# Antibody Variants Against a WGR Domain-Containing Protein

The target is a WGR domain-containing protein: MNLFWIKENKYYKIIFQPTLFGTMDVICAWGRIGGNLGNYKVISSKDNKDIELIIEDIKKRRKQRGYSLCS

The starting antibody Fv, numbered sequentially along each chain, is: VH: EVQLVESGGGLVKPGGSLRLSCAASGFTFSDYWMHWVRQTPEKRLEWVATINQDGSEKYFPDSVKGRFTISRDNAKNSLYLQMNSLRAEDTAVYYCARALFIYTEAASRQMAVWGQGTTVTVSS VL: DIVMTQTPLSLSVTPGQPASISCKSSQRLEDDADEDVLNWYLQKPGQSPQLLIYYATLRFSGVPDRFSGSGSGTDFTLKISRVEAEDVGVYYCMQGLSKPFTFGGGTKVEIK

The predicted pose of the binder on its target:
């Protein structure tokens, strides 16, 4: 499952990845559309909020920052 | 267990030189950007240097640029700080630190693992 | 250089009570992803600094959930919902947005 946002020439996406330890990681990746390799961070559900709350926080923040969710 | 162990600190006169080492274990050293951060006697934290995975990118604040050199030996899991033309204001505890995530510059914007530090005193 | 200003300089807290630490930056800390590159560290007595919070709000591995970070742009807060004895030490904020990376002056937290 992936979510993808665009703002001008920038993208932001998230990927959900099950870990070998039974937890879920949220991989956030971003960069310029058509550019070189982007950057990333990882949010572990074991150390932070439930996955659903992590997703809702990201959606809220992307909207606040002027990103548009793509379908 | 992830560990960083600094060594090479000591007492040195102004104008002198020291070489600090940091031995890394418990992780794939070559995947991470690495840092040096110092803590002054007044307990202020100051970033000192950053190096990427293969040493092709090195960064310094103006206060040490031209006097300090950062290097790494990935075969030996070791990070180094060469300090030349030392001044009294370089007196501090020096920590090596590992980035939070691997590979990219953005991954290096947090110092996630710190060593225990080595003390450098620059005094007459 | 981005100047990081912490308040208060020190706190004395009754065990079990909340604590709140402010960090203000001289420039906005949003990166290319419009995320705040603001980190919090704790240095316990006799120890090296340890990472608590990254990207303003995310807890580092093993950090208890009584620690929470908030804020955006130039104004950031670290909260401890119930201070425990092991929480004593000096708290530092740090911006990782632009080099030179800069730290706040620290906030000393003590139990009274």
């Amino acid at each position: 499952m992936n979510l993808f946002w665009i703002k001008e020439n920038k993208y932001y996406k998230i990927i959900f990845q099950p870990t070998l330890f039974g937890t879920m990681d949220v991989i956030c990746a971003w960069g310029r559309i058509g550019g070189n390799l982007g950057n990333y961070k990882v949010i572990s559900s074991k150390d932070n909020k439930d996955i659903e709350l992590i997703i809702e926080d990201i959606k809220k923040r992307r909207k606040q920052r002027g990103y548009s969710l793509c379908s | 267990e992830v560990q960083l162990v600094e060594s090479g600190g000591g007492l040195v006169k102004p104008g002198g030189s020291l070489r600090l080492s940091c031995a890394a274990s418990g992780f794939t050293f070559s995947d991470y950007w690495m840092h040096w951060v110092r803590q002054t006697p007044e307990k202020r934290l100051e970033w000192v240097a950053t190096i990427n995975q293969d040493g092709s990118e090195k960064y310094f604040p103006d206060s040490v640029k031209g006097r300090f050199t950062i290097s790494r030996d990935n075969a030996k899991n070791s990070l180094y700080l060469q300090m030349n033309s030392l001044r009294a204001e370089d007196t501090a505890v020096y920590y090596c630190a590992r980035a939070l995530f691997i590979y990219t510059e953005a991954a290096s914007r947090q110092m996630a693992v710190w060593g225990q530090g080595t003390t450098v005193t620059v005094s007459s | 250089d981005i100047v990081m200003t912490q308040t208060p300089l020190s706190l004395s807290v009754t065990p079990g009570q909340p604590a709140s630490i402010s960090c203000k930056s001289s420039q906005r800390l949003e990166d290319d992803a419009d995320e705040d590159v603001l980190n919090w560290y704790l240095q316990k007595p006799g120890q090296s600094p340890q990472l608590l919070i990254y990207y303003a709000t995310l807890r580092f591995s093993g950090v208890p959930d009584r620690f929470s970070g908030s804020g955006s742009g130039t104004d950031f807060t670290l909260k401890i919902s119930r201070v425990e004895a092991e929480d004593v030490g000096v708290y530092y904020c740090m911006q990782g947005l632009s080099k030179p990376f800069t730290f706040g002056g620290g906030t000393k937290v003590e139990i009274k």

Nothing here is measured in a lab: every structure is predicted, and every effect is judged by computation.

## The CDR-H3 and CDR-L1 loops

The first variant carries heavy I102R. At the start, heavy Ile102 uses only its backbone, which hydrogen-bonds to target Tyr40. In terms of predicted binding, the edit makes the antibody far superior, and this variant becomes the parent, the design on which further edits are made. Heavy Arg102 forms a salt bridge with target Asp25 and rests against target Val42. The pose shifts, bringing heavy Tyr103 and Thr104 onto target Tyr40. The long, positive side chain probably anchors this arrangement.

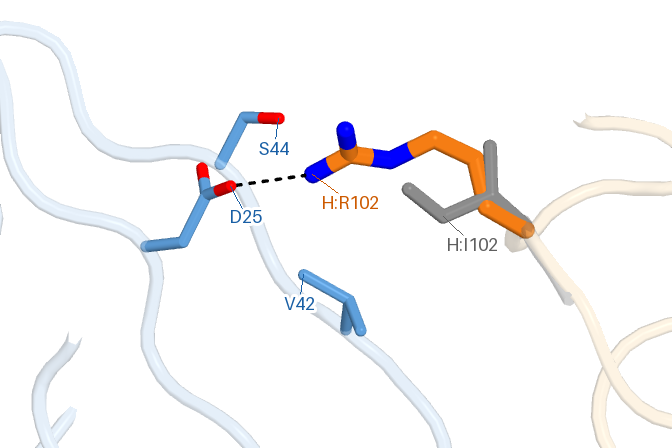
Heavy I102R, with the old side chain in gray overlaid on the new pose, the new one in orange, and target Asp25, Val42 and Ser44 in blue. Only one of the repeated predictions is pictured each time, with dashes for its possible hydrogen bonds; the discussion ignores those that don't recur across predictions.

Next is light A33Y/D36Y. Light Ala33 lies against target Tyr12 and Trp30, its backbone bonded to target Arg62, while light Asp36 has no consistent partner. Swapped into the parent, the pair severely impairs predicted binding. The complex cannot be placed reliably. Tyrosine may be too large for the alanine's niche, although neither edit is tested alone.

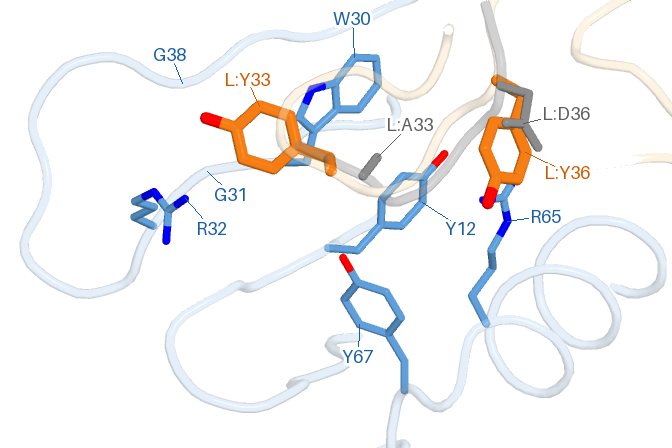
Light A33Y/D36Y, with target residues including Tyr12, Trp30 and Arg65.

Heavy F101W comes together with light D31S. Heavy Phe101 leans on target Lys41, and light Asp31 just grazes target Trp30. The combination likely disfavors complex formation and is dropped. Heavy Trp101 still meets target Lys41, and light Ser31 finds no lasting contact. Nearby, light Asp32 trades its salt bridge with target Arg32 for a hydrogen bond to target Trp30. That exchange may be costly, but either edit could be responsible.

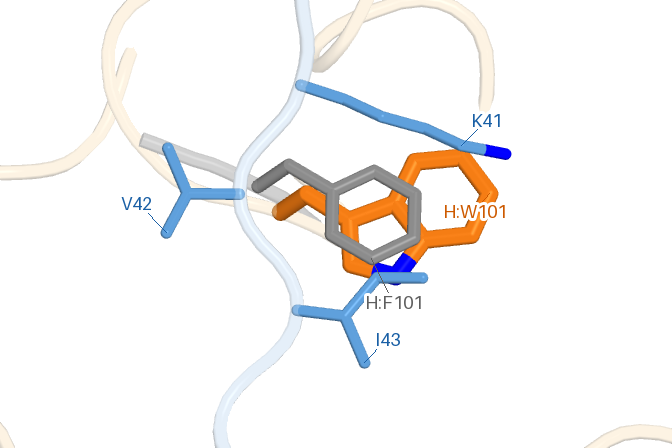
Heavy F101W beside target Lys41, Val42 and Ile43.

## Around heavy positions 101 and 102

Heavy F101K/R102I replaces both the ring on target Lys41 and the arginine paired with target Asp25. As a binder, this variant is presumably far inferior to the parent. No dependable pose emerges. Isoleucine cannot form the salt bridge, and the new lysine would sit near a target lysine, so both edits may contribute.

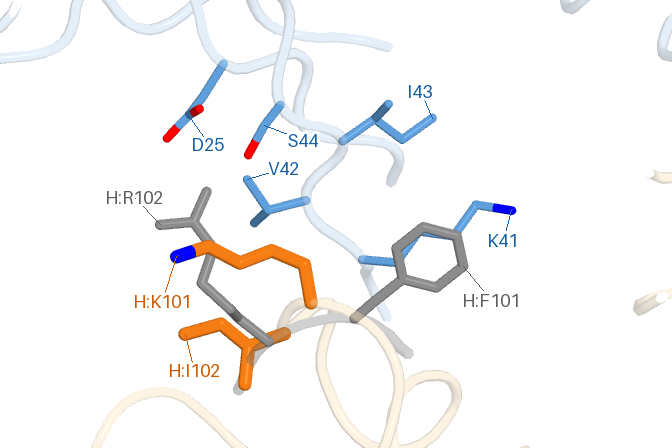
Heavy F101K/R102I overlaid on the parent's pose, with target Asp25 and Lys41 through Ser44.

Heavy R102V changes only the arginine that contacts target Asp25 and Val42. In the model, it sharply impairs binding. The antibody's placement becomes uncertain. Valine is short and uncharged, which suggests that a hydrophobic side chain cannot substitute for the reach to target Asp25.

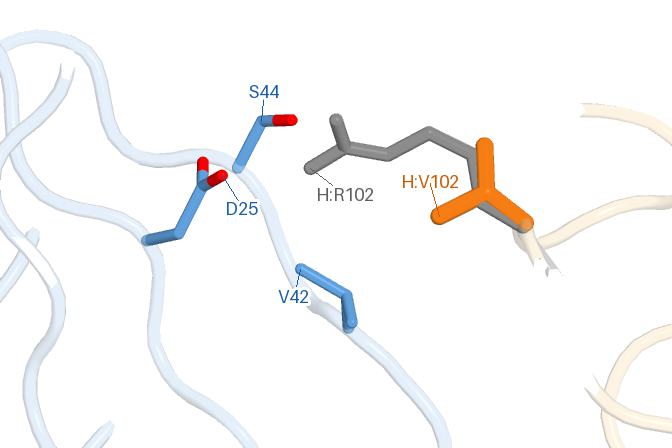
Heavy R102V overlaid on the parent's pose, near target Asp25, Val42 and Ser44.

Heavy F101R exchanges just the phenylalanine resting on target Lys41. It likely disfavors complex formation strongly. There is no trustworthy structure to inspect, but repulsion from that lysine is a reasonable inference. Arginine suits heavy position 102 and not its neighbor, apparently because the two face opposite charges.

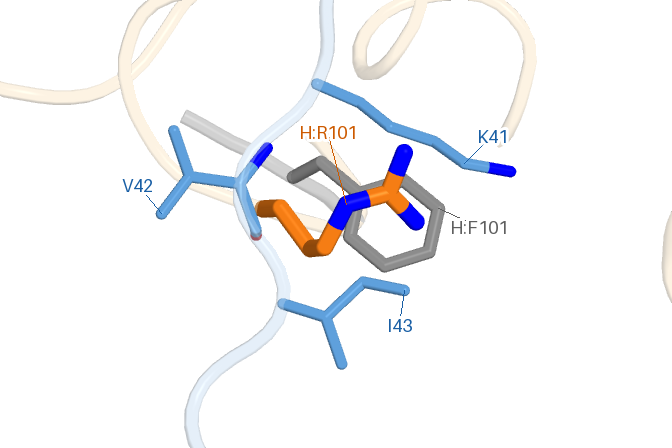
Heavy F101R overlaid on the parent's pose, near target Lys41, Val42 and Ile43.

Heavy F101E/A107S replaces the same phenylalanine, along with an alanine that brushes target Tyr40 and Lys41. For binding the target, the pair presumably makes the antibody superior, and it becomes the parent. Heavy Glu101 only skims target Val42 through Ser44, and heavy Ser107 skims target Lys41 and Val42. Some loop packing on target Asn39 and Tyr40 disappears. Negative charge may suit this basic surface, but the contacts do not explain the gain or assign it to either edit.

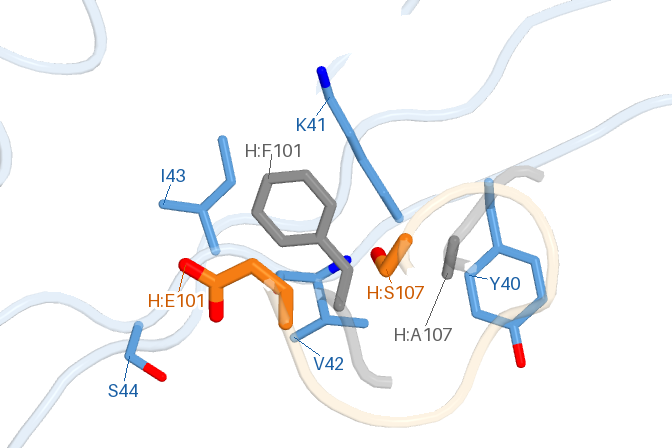
Heavy F101E/A107S along target Tyr40 through Ser44.

Heavy R102G removes a side chain that now both pairs with target Asp25 and hydrogen-bonds to target Ser44. Introduced into the new parent, it greatly weakens predicted binding. The model settles on no clear arrangement. Glycine can supply neither interaction, which again points to the arginine as an anchor.

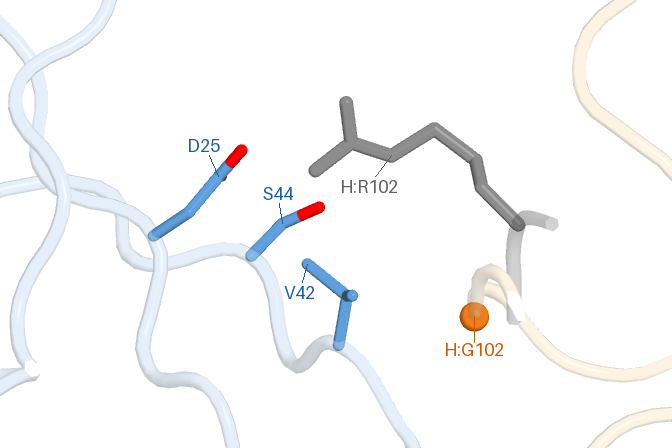
Heavy R102G overlaid on the parent's pose, with target Asp25, Val42 and Ser44.

## The aspartates of CDR-L1

Light D32G/D34S replaces two acidic residues. Light Asp32 forms a salt bridge with target Arg32, while light Asp34 bridges to target Lys7 and Lys10 and also contacts target Arg65 and Tyr67. The pair is expected to disfavor complex formation heavily. No reliable pose remains. The likely cause is the loss of negative charge facing a basic patch, though each aspartate's share is unknown.

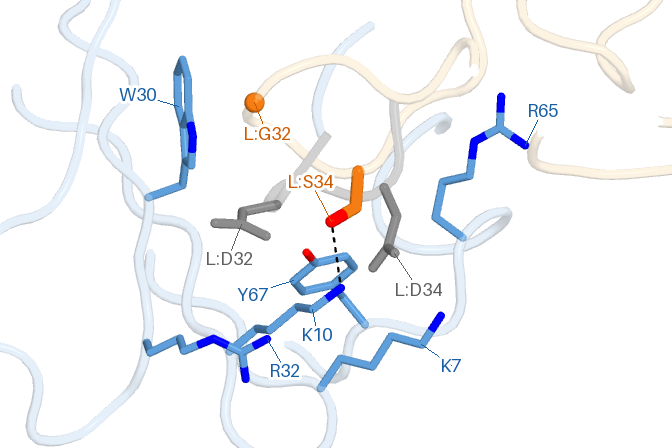
Light D32G/D34S, with target residues including Lys7, Lys10, Arg32 and Arg65.

## Along the target strand from Asn39 to Ser44

Heavy Y103G/T104N alters two neighbors. Heavy Tyr103 lies on target Val42; heavy Thr104 touches target Tyr40 and Lys41 and hydrogen-bonds to that tyrosine's backbone. The variant is presumably a superior binder, and both edits are carried forward.

Heavy Gly103 makes little contact, but heavy Asn104 hydrogen-bonds to target Asn39 and to the backbone of target Gly38 and Tyr40. Main-chain hydrogen bonds now join heavy Asn104 to target Tyr40 and heavy Arg102 to target Val42, as in paired β-strands. Heavy Glu101 also gains a salt bridge with target Lys41. Glycine plausibly lets the loop settle while asparagine fastens it, although their effects are not separated here.

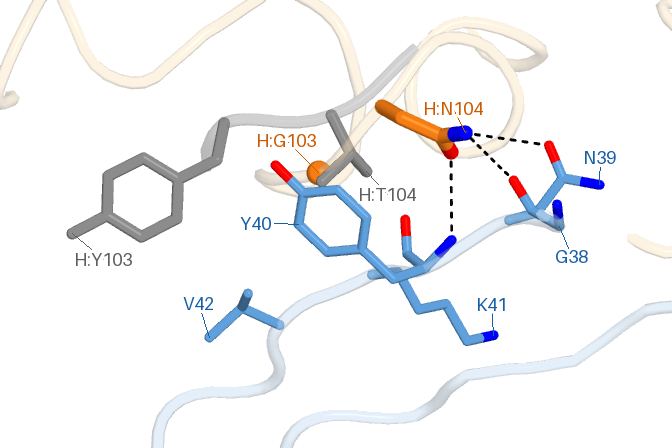
Heavy Y103G/T104N along target Gly38 through Val42.

Heavy N104L is combined with light L58W. The asparagine makes the bonds just described, and light Leu58, in CDR-L2, sits against target Arg61. Placed in the parent, these edits badly impair modelled binding. Heavy Leu104 keeps the packing and the main-chain bond but loses the side-chain hydrogen bonds. Light Trp58 contacts target Asp57 and Arg61, and light Asp32 loses its salt bridge. The missing amide is a plausible cause, but the tryptophan cannot be ruled out.

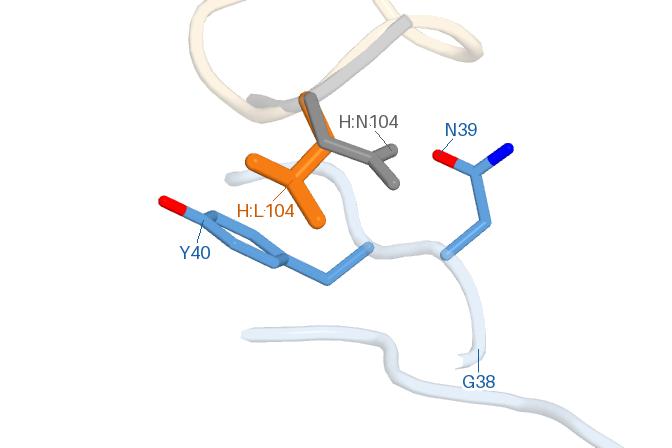
Heavy N104L beside target Gly38, Asn39 and Tyr40.

Heavy E101F restores phenylalanine where glutamate lies against target Lys41 and pairs with its charge. This likely leaves complex formation about the same, and the parent keeps glutamate. The ring contacts target Lys41 and Ile43, while heavy Ser107 and light Tyr55 also engage that lysine. These contacts seem to offset the lost salt bridge, which cautions against crediting glutamate alone for the earlier gain from heavy F101E/A107S.

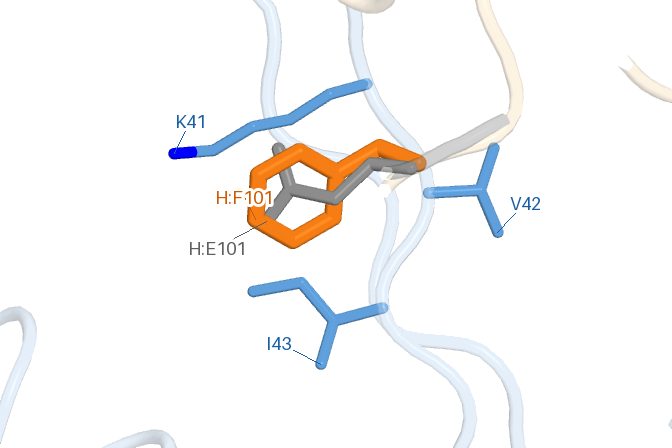
Heavy E101F beside target Lys41, Val42 and Ile43.

Heavy G103K adds a long, charged side chain where glycine scarcely meets target Tyr40 and Lys41. In binding terms, the result is presumably far inferior to the parent. The lysine packs against target Tyr40 and Val42, but heavy Arg102 loses its main-chain bond to target Val42, and heavy Glu101 lets go of target Lys41. That main-chain bond is also absent with tyrosine here, so bulk probably hinders strand pairing; positive charge may add to the cost.

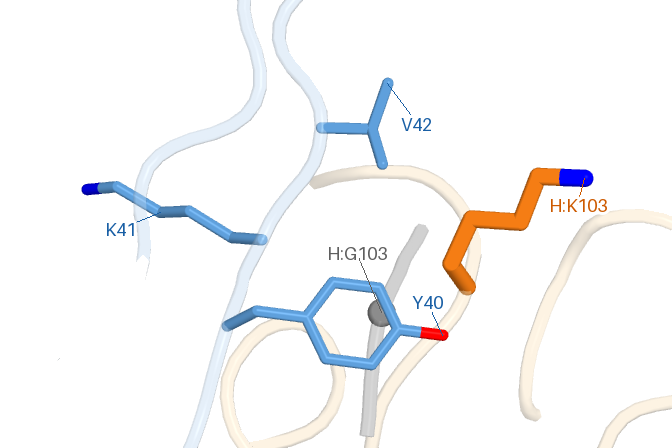
Heavy G103K beside target Tyr40, Lys41 and Val42.

Heavy R102H is paired with light D31I. The arginine engages target Asp25, Val42 and Ser44, whereas the aspartate only brushes target Trp30. Together, the edits greatly reduce predicted binding. The pose shifts, heavy His102 has no stable partner, and light Ile31 remains marginal. Histidine is shorter than arginine and mostly neutral, making it the likelier cause given the valine and glycine results.

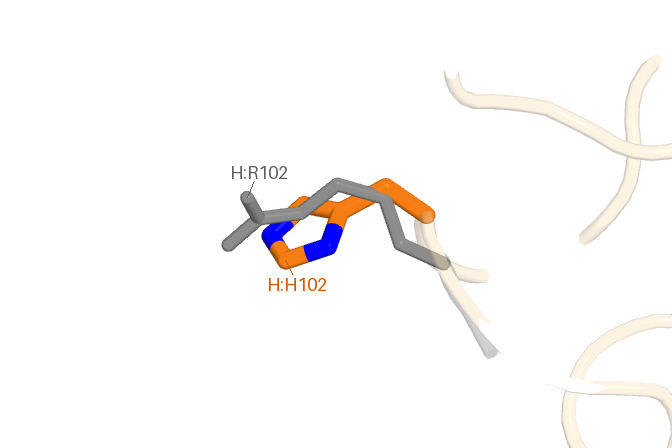
Heavy R102H with the parent overlaid on the new pose and no target residue near enough to draw.

Heavy E101Y puts tyrosine in place of the glutamate paired with target Lys41. It likely leaves complex formation essentially unaffected, so the parent stays. Like phenylalanine, tyrosine lies against target Lys41 and Ile43, with heavy Ser107 and light Tyr55 joining in at the lysine. Heavy Asn104 loses its hydrogen bond to target Asn39, and the gains and losses appear to balance.

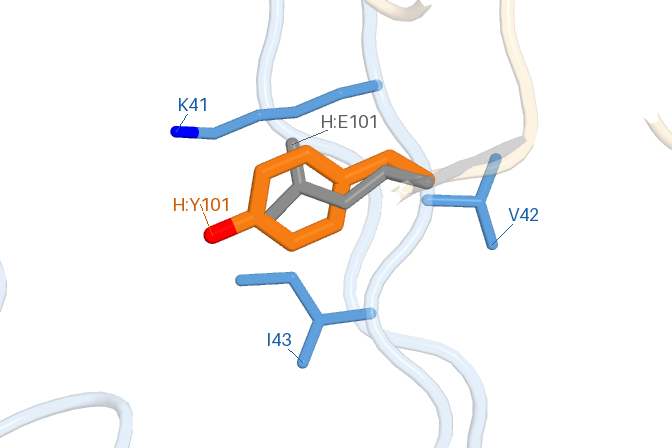
Heavy E101Y beside target Lys41, Val42 and Ile43.

## The interface as a whole

The best design in the series carries heavy F101E/I102R/Y103G/T104N/A107S with an unchanged light chain, and is predicted to bind far better than the start: VH: EVQLVESGGGLVKPGGSLRLSCAASGFTFSDYWMHWVRQTPEKRLEWVATINQDGSEKYFPDSVKGRFTISRDNAKNSLYLQMNSLRAEDTAVYYCARALERGNEASSRQMAVWGQGTTVTVSS VL: DIVMTQTPLSLSVTPGQPASISCKSSQRLEDDADEDVLNWYLQKPGQSPQLLIYYATLRFSGVPDRFSGSGSGTDFTLKISRVEAEDVGVYYCMQGLSKPFTFGGGTKVEIK

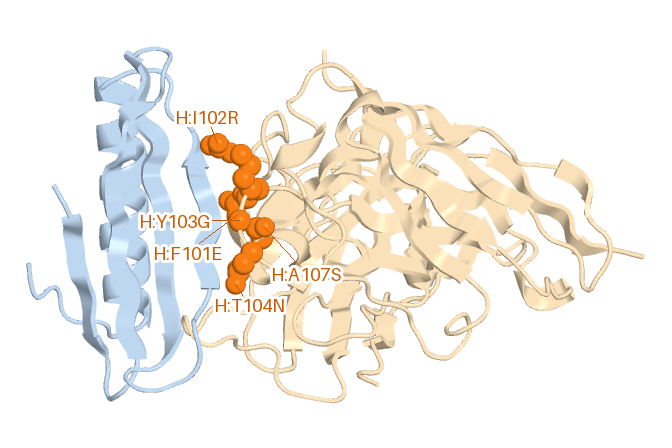
The final complex, with the target in pale blue, the antibody in pale orange and side chains that differ from the start as orange spheres.

The predictions favor a CDR-H3 that pairs with the target's strand. They call for arginine at heavy 102 to reach target Asp25 and Ser44, glycine at heavy 103, and asparagine at heavy 104 to bond with target Gly38 through Tyr40. Heavy 101, beside target Lys41, accepts glutamate, phenylalanine or tyrosine.

On the light chain, they favor an acidic CDR-L1, with light Asp32, Asp34 and Glu35 facing the target's lysines and arginines, and a small light Ala33 against target Tyr12 and Trp30. This advice rests on paired edits and, for light Glu35, on modelled contacts alone.

The predictions argue against positive charge at heavy 101, lysine at heavy 103 and shorter, uncharged residues at heavy 102. More tentatively, they discourage a hydrophobic residue at heavy 104, and bulky rings or lost negative charge in CDR-L1.